# Mutating an antibody Fv against a VapC family toxin

The target is a type II toxin-antitoxin system VapC family toxin from a Hydrogenedentes bacterium.

Target sequence: MRQVFADTSFYQALLNPADSWHSHAVHFSEQFSETIVTTEQVLTELGALMSRGHWRQVYVDLILELRADPLTRIVPAASEHFSRGFELFTKRPDKYWSITDCISFSIMHQMKIDTALTCDKHFEQAGFQNVLMD

Starting Fv, with VH and VL each numbered sequentially: VH: EVQLVESGGGLVQPGGSLRLSCAASGFTISDYLMHWVRQAPGKGLEWVASIYAGNGAISYADSVKGRFTISADTSKNTAYLQMNSLRAEDTAVYYCARADFSFDSPPNAFDYWGQGTLVTVSS VL: DIQMTQSPSSLSASVGDRVTITCRASQSILPLLAWYQQKPGKAPKLLIYSNSYLQSGVPSRFSGSRSGTDFTLTISSLQPEDFATYYCQQYVSLPFTFGQGTKVEIK

Predicted starting complex, target first:
């Protein structure tokens, strides 16, 4: 089965009906024919945005559903993922890729995933095919 | 202090056109997702269209796609619904409503509604 | 599209009764469900958002709960002013969709 990587911006688009990519994200989610891979670093970044008020409960419910979804694979945090992402971060001072981006790119290379569900153009700059904005 | 006032409803023949207005006060419409929701006589609520003027995002219900156009004029703090090719089934009270989806505040569903404007499509 | 199935379509109850109204979503909507009250000739009024959060000014006799995709509005002790039609609505994704409504009538 084909695997696609989802970054923070995919989940933000999914959760925000005012997002320009909301309907694309919803459409993709409804057609769960593919395994979606994400990381604990992505989910941590999302959680930092969703800490206030009732958004805290929305985040909790989302994580529980992702953990229960057989079509979602959450790569656990590990020191090796940070280290490889940090290495990429240091090698590319010419880019504005965040440390989270670099961790994501490293994991995608390791897992041989070449496509991303993202609103972030950095994934295309890193050589990945963007299937959300396609 | 938040207030939404709809206007522009009336009687129109099938195939005709009307333009509804939703004048907002007490908030800036470009900070909110603005909605039109309709209710046919004796029936339930049906979402019609939404616009987020902040980025230009627009969505329509399938029942109105190609016939209705939602827009906003942020300088007048007013949302609009241009209704063309009207049909008898478009007869309803049309409500304007708002919703806030920012992570900085609790998302309220449709926390404020106007009082509605009646559209009657009749031969 | 997410379908919202509301039941019952109507009910009769006496002042002081405990009233429950159920709304089922066709798929996950997280806790992003709202309840509205509508009286004849009036706009809907938001009662509850995010399943269980009371809108400002709404009496504490109104509450929301859920089990999976089944959501429940409860009025713990029905008052004469609660005589209205109630709608659930998912607001997790466009198109936003409403339940068919539940008319609460006084016996």

Every structure and binding outcome here comes from prediction, with nothing measured.

Step 1. Glutamate goes in place of VH Leu33, asparagine in place of VH Pro107 and threonine in place of VL Ser93. The originals touch target Pro17 and Ala18, His54 and Trp55, and Val26, respectively. Predicted affinity decreases sharply, so the starting design remains the template. No reliable pose emerges, though polar groups may suit the two VH packing sites poorly.

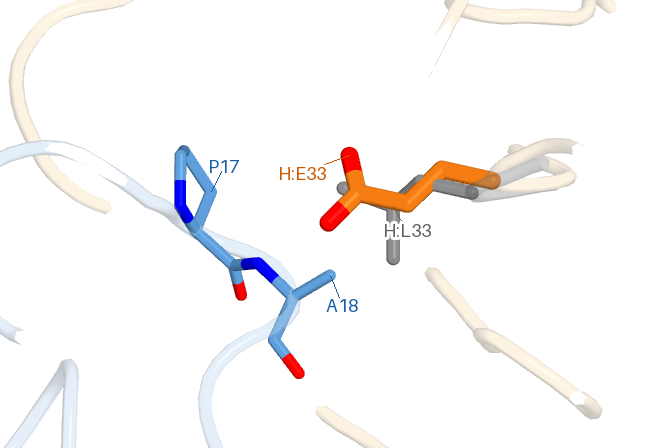
Glutamate in place of VH Leu33, overlaid on the template's pose, with the old side chain gray, the new orange, and target Pro17 and Ala18 blue. Dashes in these pictures mark polar contacts in a single prediction; the description keeps to bonds found in a majority of the models.

Step 2. Tryptophan goes in place of VH Phe103, which rests against target Leu49, Met50 and Trp55, and tyrosine in place of VL Ser93, beside target Val26. The pair is predicted to strengthen binding and enters the template. Keeping those contacts, the tryptophan adds target Gln12 and Asn16, and the tyrosine adds target Leu14. VH Phe101 also gains target Asn16 and Trp55. The larger side chains probably fill spare room, though their contributions cannot be separated.

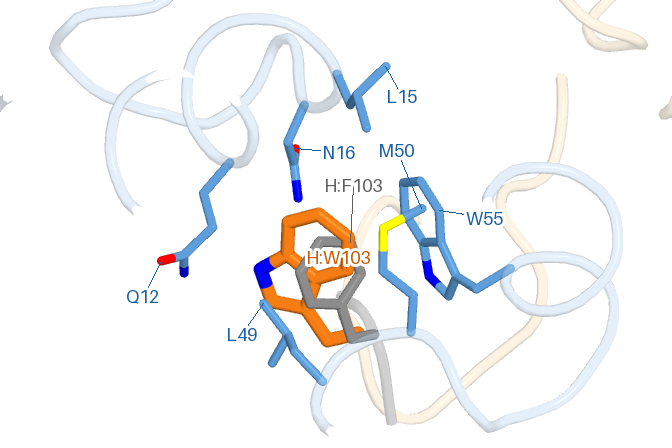
Tryptophan in place of VH Phe103, with target Gln12, Asn16, Leu49, Met50 and Trp55.

Step 3. This variant has isoleucine in place of VH Pro107 (against target His54 and Trp55), lysine in place of VL Ser28 (hydrogen-bonded to target Glu65) and serine in place of VL Tyr49 (against target His54). It is predicted to bind far worse and is dropped. The lysine forms a salt bridge and the serine a hydrogen bond, but VH positions 105 and 107 lose target Trp55, which may outweigh both.

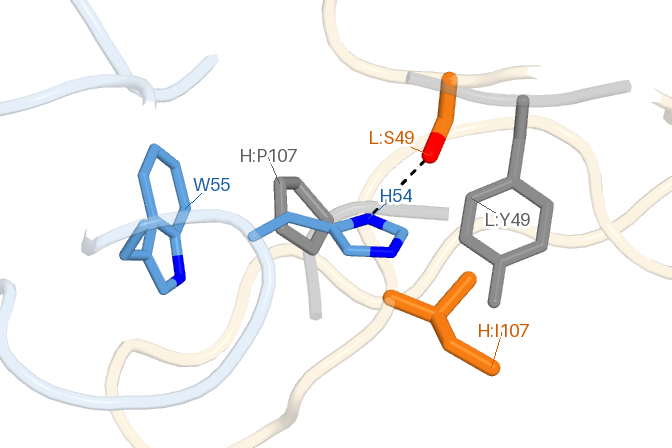
Isoleucine at VH 107 and serine at VL 49, with target His54 and Trp55.

Step 4. Next come leucine in place of VH Tyr52, which contacts target Ala18, and arginine in place of VH Ala57, which grazes target Ala18, Asp19 and Ser20. The result is far inferior by the score, and the template stands. Arginine bonds to the backbone of target Ser20, but leucine hardly reaches target Ala18 and VH Asn55 loses its bond there, suggesting a looser hold on this loop.

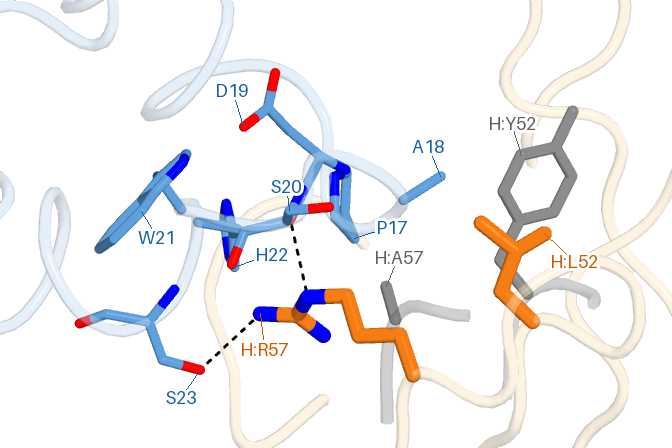
Arginine at VH 57 and leucine at VH 52, with target Pro17 through Ser23.

Step 5. The sole mutation is tryptophan in place of VL Tyr93, which lies against target Leu14 and Val26. It is predicted to weaken binding, so tyrosine stays. The contact with target Val26 disappears, perhaps because the double ring fits these helical residues less well.

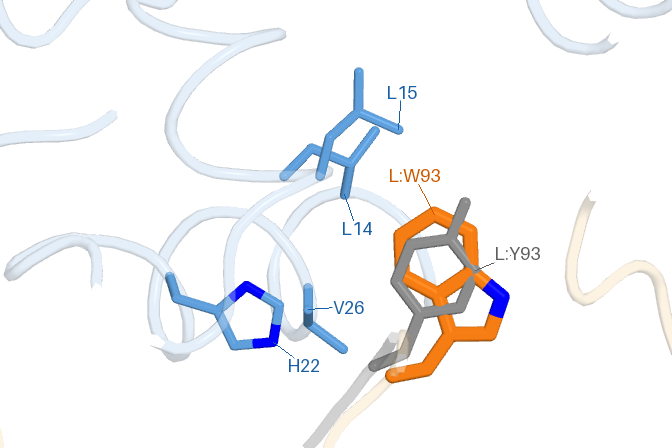
Tryptophan in place of VL Tyr93, with target Leu14 and Val26.

Step 6. Phenylalanine goes in place of both VH Ala57, at the edge of target Ala18 through Ser20, and VL Leu94, which meets target His22 through packing and a backbone hydrogen bond. This is predicted to be very harmful, and neither is kept. The pose is too uncertain to show why.

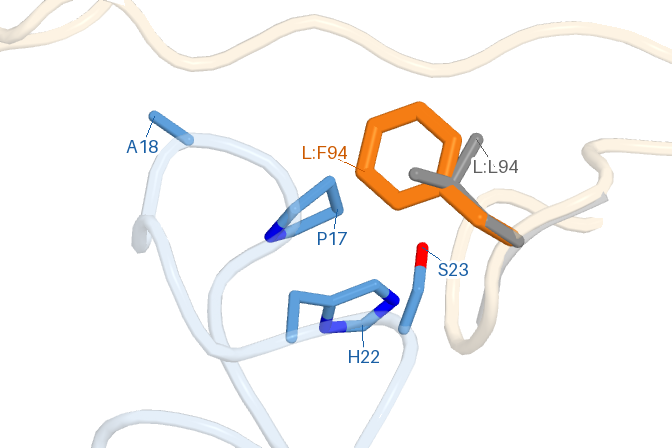
Phenylalanine in place of VL Leu94, overlaid on the template's pose near target Pro17 and His22.

Step 7. Asparagine goes in place of VH Phe101, which touches target Asn16, Pro17 and Trp55. Predicted affinity decreases, leaving the template unchanged. The backbone bond to target Asn16 survives, but the new residue packs only against target Ala18. A broad ring seems better able to bridge the target's loop and Trp55.

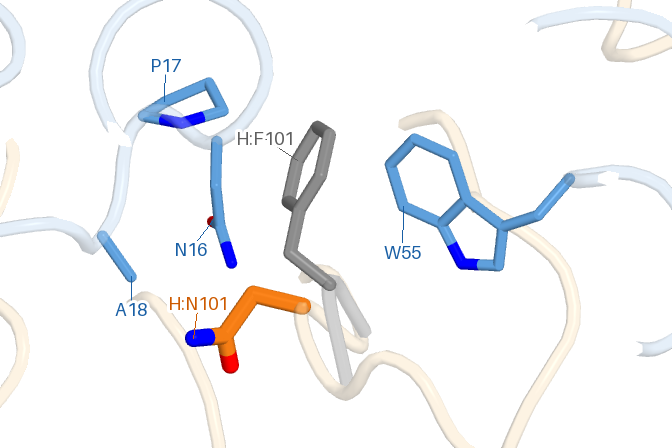
Asparagine in place of VH Phe101, with target Asn16, Pro17, Ala18 and Trp55.

Step 8. Aspartate goes in place of VH Pro106, a CDR-H3 residue leaning on target His54. The variant is predicted to bind better and becomes the template. Aspartate keeps that contact and adds a hydrogen bond to the histidine's backbone. Proline's side chain cannot make such a bond, which plausibly explains the gain.

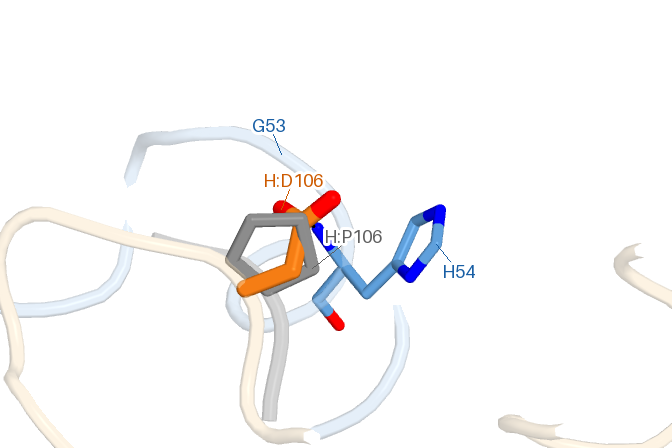
Aspartate in place of VH Pro106, with target Gly53 and His54.

Step 9. Glycine goes in place of VH Ala57 (skimming target Ala18 through Ser20), valine in place of VH Trp103 (against target Gln12, Asn16, Leu49, Met50 and Trp55) and tyrosine in place of VH Ser105 (backbone-bonded to target Trp55). The set is predicted to weaken binding greatly and is discarded. There is no dependable pose, but valine is probably too small to cover the tryptophan's patch.

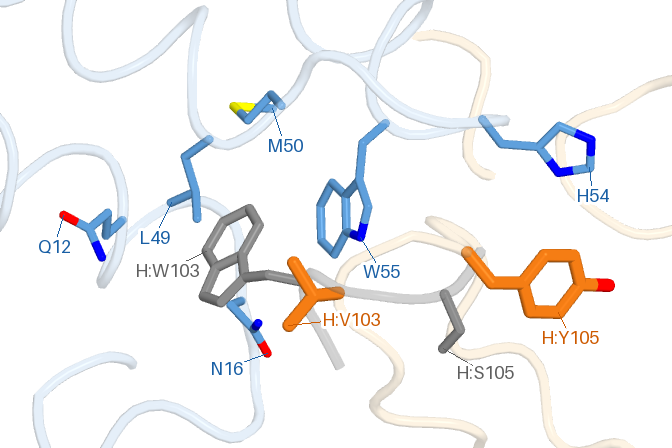
Valine at VH 103 and tyrosine at VH 105, overlaid on the template's pose near target Met50 and Trp55.

Step 10. Phenylalanine goes in place of both VH Asn55 (bonded to the backbone of target Ala18) and VL Tyr93 (against target Leu14 and Val26), with leucine in place of VL Pro31 (against target Gln57, Val58 and Asp61). Inferior by the score, the variant is set aside. VL Phe93 keeps both partners, so the likelier costs are the lost VH 55 hydrogen bond and VL Leu31 missing target Val58.

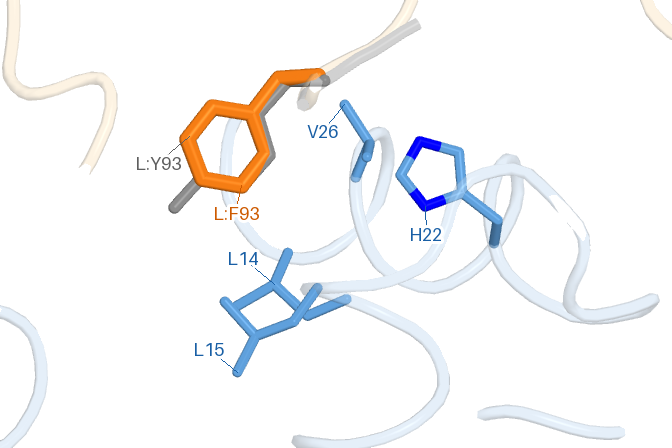
Phenylalanine in place of VL Tyr93, with target Leu14 and Val26.

Step 11. Asparagine goes in place of VH Phe101, phenylalanine in place of VH Trp103 and serine in place of VL Tyr93. The old VH rings share target Asn16 and Trp55, while the tyrosine covers target Leu14 and Val26. Predicted affinity decreases steeply, and the template holds. No trustworthy pose results, but shrinking three aromatics presumably removes much packing.

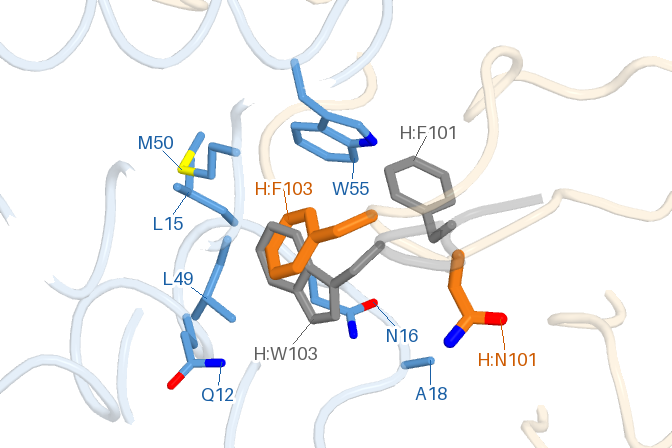
Phenylalanine at VH 103 and asparagine at VH 101, with target Asn16, Met50 and Trp55.

Step 12. Tyrosine goes in place of VH Ser102 and arginine in place of VH Ser105, both backbone-bonded to target Trp55, with proline in place of VL Tyr93, against target Leu14 and Val26. The combination is predicted to bind much worse and is dropped. Both backbone bonds persist, but proline misses target Leu14, and VH Phe101 and VH Trp103 stop packing against target Asn16. Either loss could contribute.

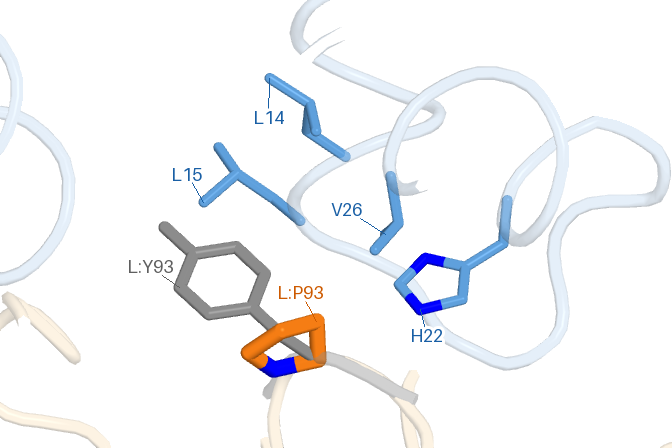
Proline in place of VL Tyr93, with target Leu14 and Val26.

Step 13. Valine goes in place of VL Ile29 (without lasting target contact), threonine in place of VL Pro31 (against target Gln57, Val58 and Asp61) and isoleucine in place of VL Val92 (touching target Leu15, backbone-bonded to target His22). Together they are predicted to be helpful, and all join the template. Threonine retains only target Gln57 and the other two gain no partners, so the contacts do not explain the improvement.

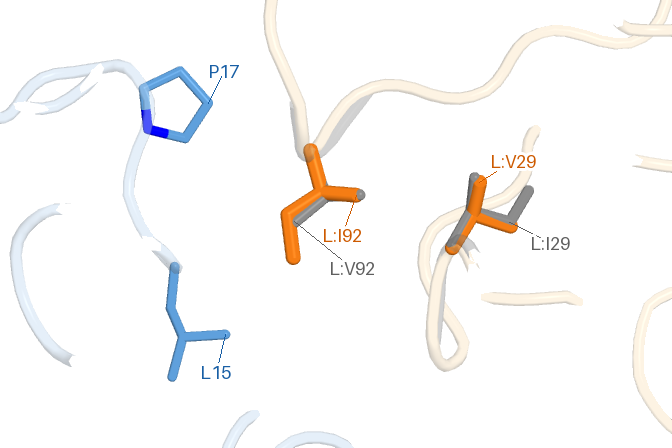
Isoleucine at VL 92 and valine at VL 29, with target Leu15 and Pro17.

Step 14. Histidine goes in place of VH Ala57, which brushes target Ala18 through Ser20, and phenylalanine in place of VH Trp103, whose partners include target Asn16 and Leu49. By the score this is far inferior, so neither carries forward. Histidine settles against the loop, but phenylalanine loses both those partners and VH Phe101 also releases target Asn16, probably the greater effect.

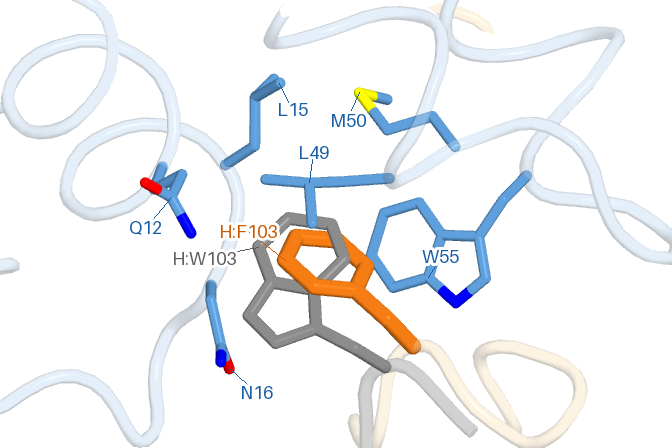
Phenylalanine in place of VH Trp103, with target Asn16, Leu49 and Trp55.

Step 15. Here leucine goes in place of VH Ser102, backbone-bonded to target Trp55, and tryptophan in place of VL Tyr93, against target Leu14 and Val26. The pair is predicted to be very harmful and is rejected. Leucine loses the bond, tryptophan trades target Val26 for Leu15, and VL Leu94 loses its bond to target His22. Both CDR3 loops may be displaced.

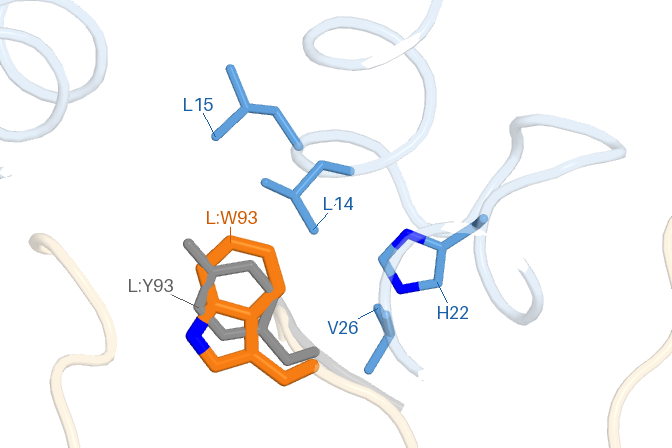
Tryptophan in place of VL Tyr93, with target Leu14, Leu15, His22 and Val26.

Step 16. Valine goes in place of VH Leu33, which covers target Pro17 and Ala18, and histidine in place of VL Ser50, hydrogen-bonded to target His54. Predicted affinity decreases greatly, and the template stays. VL His50 bonds to that residue's backbone instead, while valine falls short of target Pro17. VH Phe101 also loses packing, suggesting it depends on its neighbors for support.

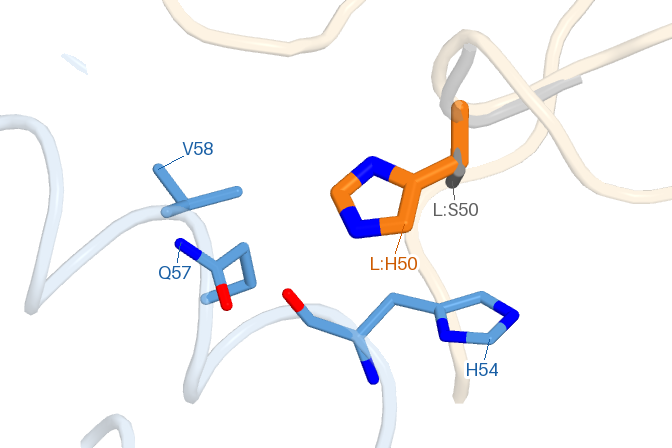
Histidine in place of VL Ser50, with target His54, Gln57 and Val58.

Step 17. Phenylalanine goes in place of VH Trp103, which spans target Gln12, Asn16, Leu49, Met50 and Trp55, and valine in place of VL Ile92, at target Leu15 and His22. The variant is predicted to bind far worse and is not kept. Valine has the same partners, while phenylalanine loses target Asn16 and Leu49, making the smaller ring the likelier, though unproven, cause.

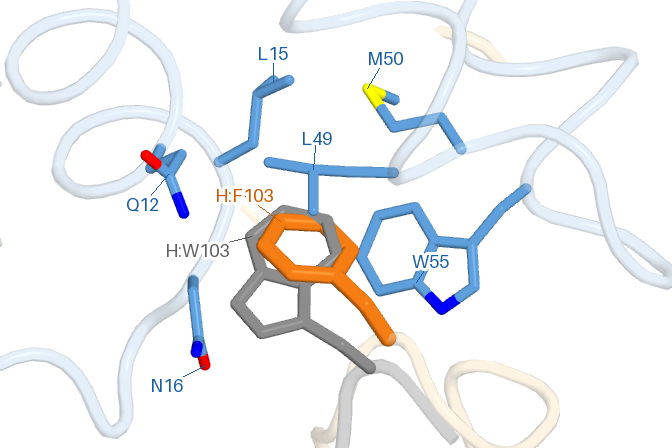
Phenylalanine in place of VH Trp103, with target Gln12, Asn16 and Leu49.

The best design combines steps 2, 8 and 13, carrying VH Trp103 and Asp106 with VL Val29, Thr31, Ile92 and Tyr93. It has a confidently modelled interface and is predicted to bind far better than the start.

Final Fv: VH: EVQLVESGGGLVQPGGSLRLSCAASGFTISDYLMHWVRQAPGKGLEWVASIYAGNGAISYADSVKGRFTISADTSKNTAYLQMNSLRAEDTAVYYCARADFSWDSDPNAFDYWGQGTLVTVSS VL: DIQMTQSPSSLSASVGDRVTITCRASQSVLTLLAWYQQKPGKAPKLLIYSNSYLQSGVPSRFSGSRSGTDFTLTISSLQPEDFATYYCQQYIYLPFTFGQGTKVEIK

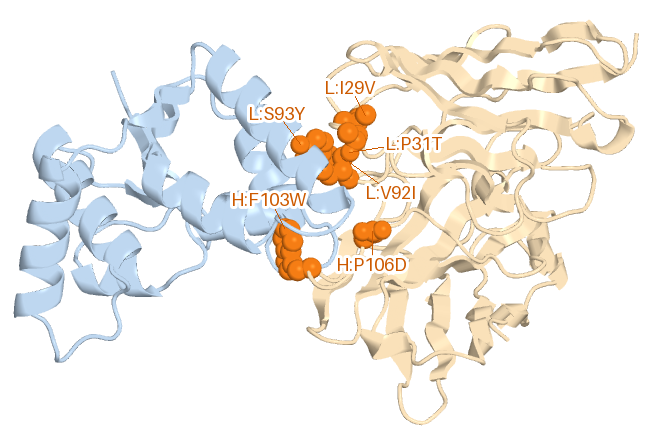
The final complex, with the target pale blue, the binder pale orange and mutated side chains as orange spheres.

The predictions favor large aromatics in CDR-H3: phenylalanine at VH 101 and tryptophan at VH 103, both linking target Asn16 and Trp55. Around target His54 and Trp55, they favor a hydrogen-bonding aspartate at VH 106, with the serines at VH 102 and 105 and proline at VH 107 retained. VH Leu33, Tyr52 and Asn55 hold the target's loop around Ala18, tyrosine at VL 93 spans target Leu14 and Val26, and nonpolar VL Ile92 meets target Leu15.

They disfavor shrinking the CDR-H3 aromatics or enlarging VL 93 to tryptophan. Although mutations made together share the blame, new contacts at VH 57 or VL 28 do not appear to make up for lost ones at target Asn16, Ala18 or Trp55.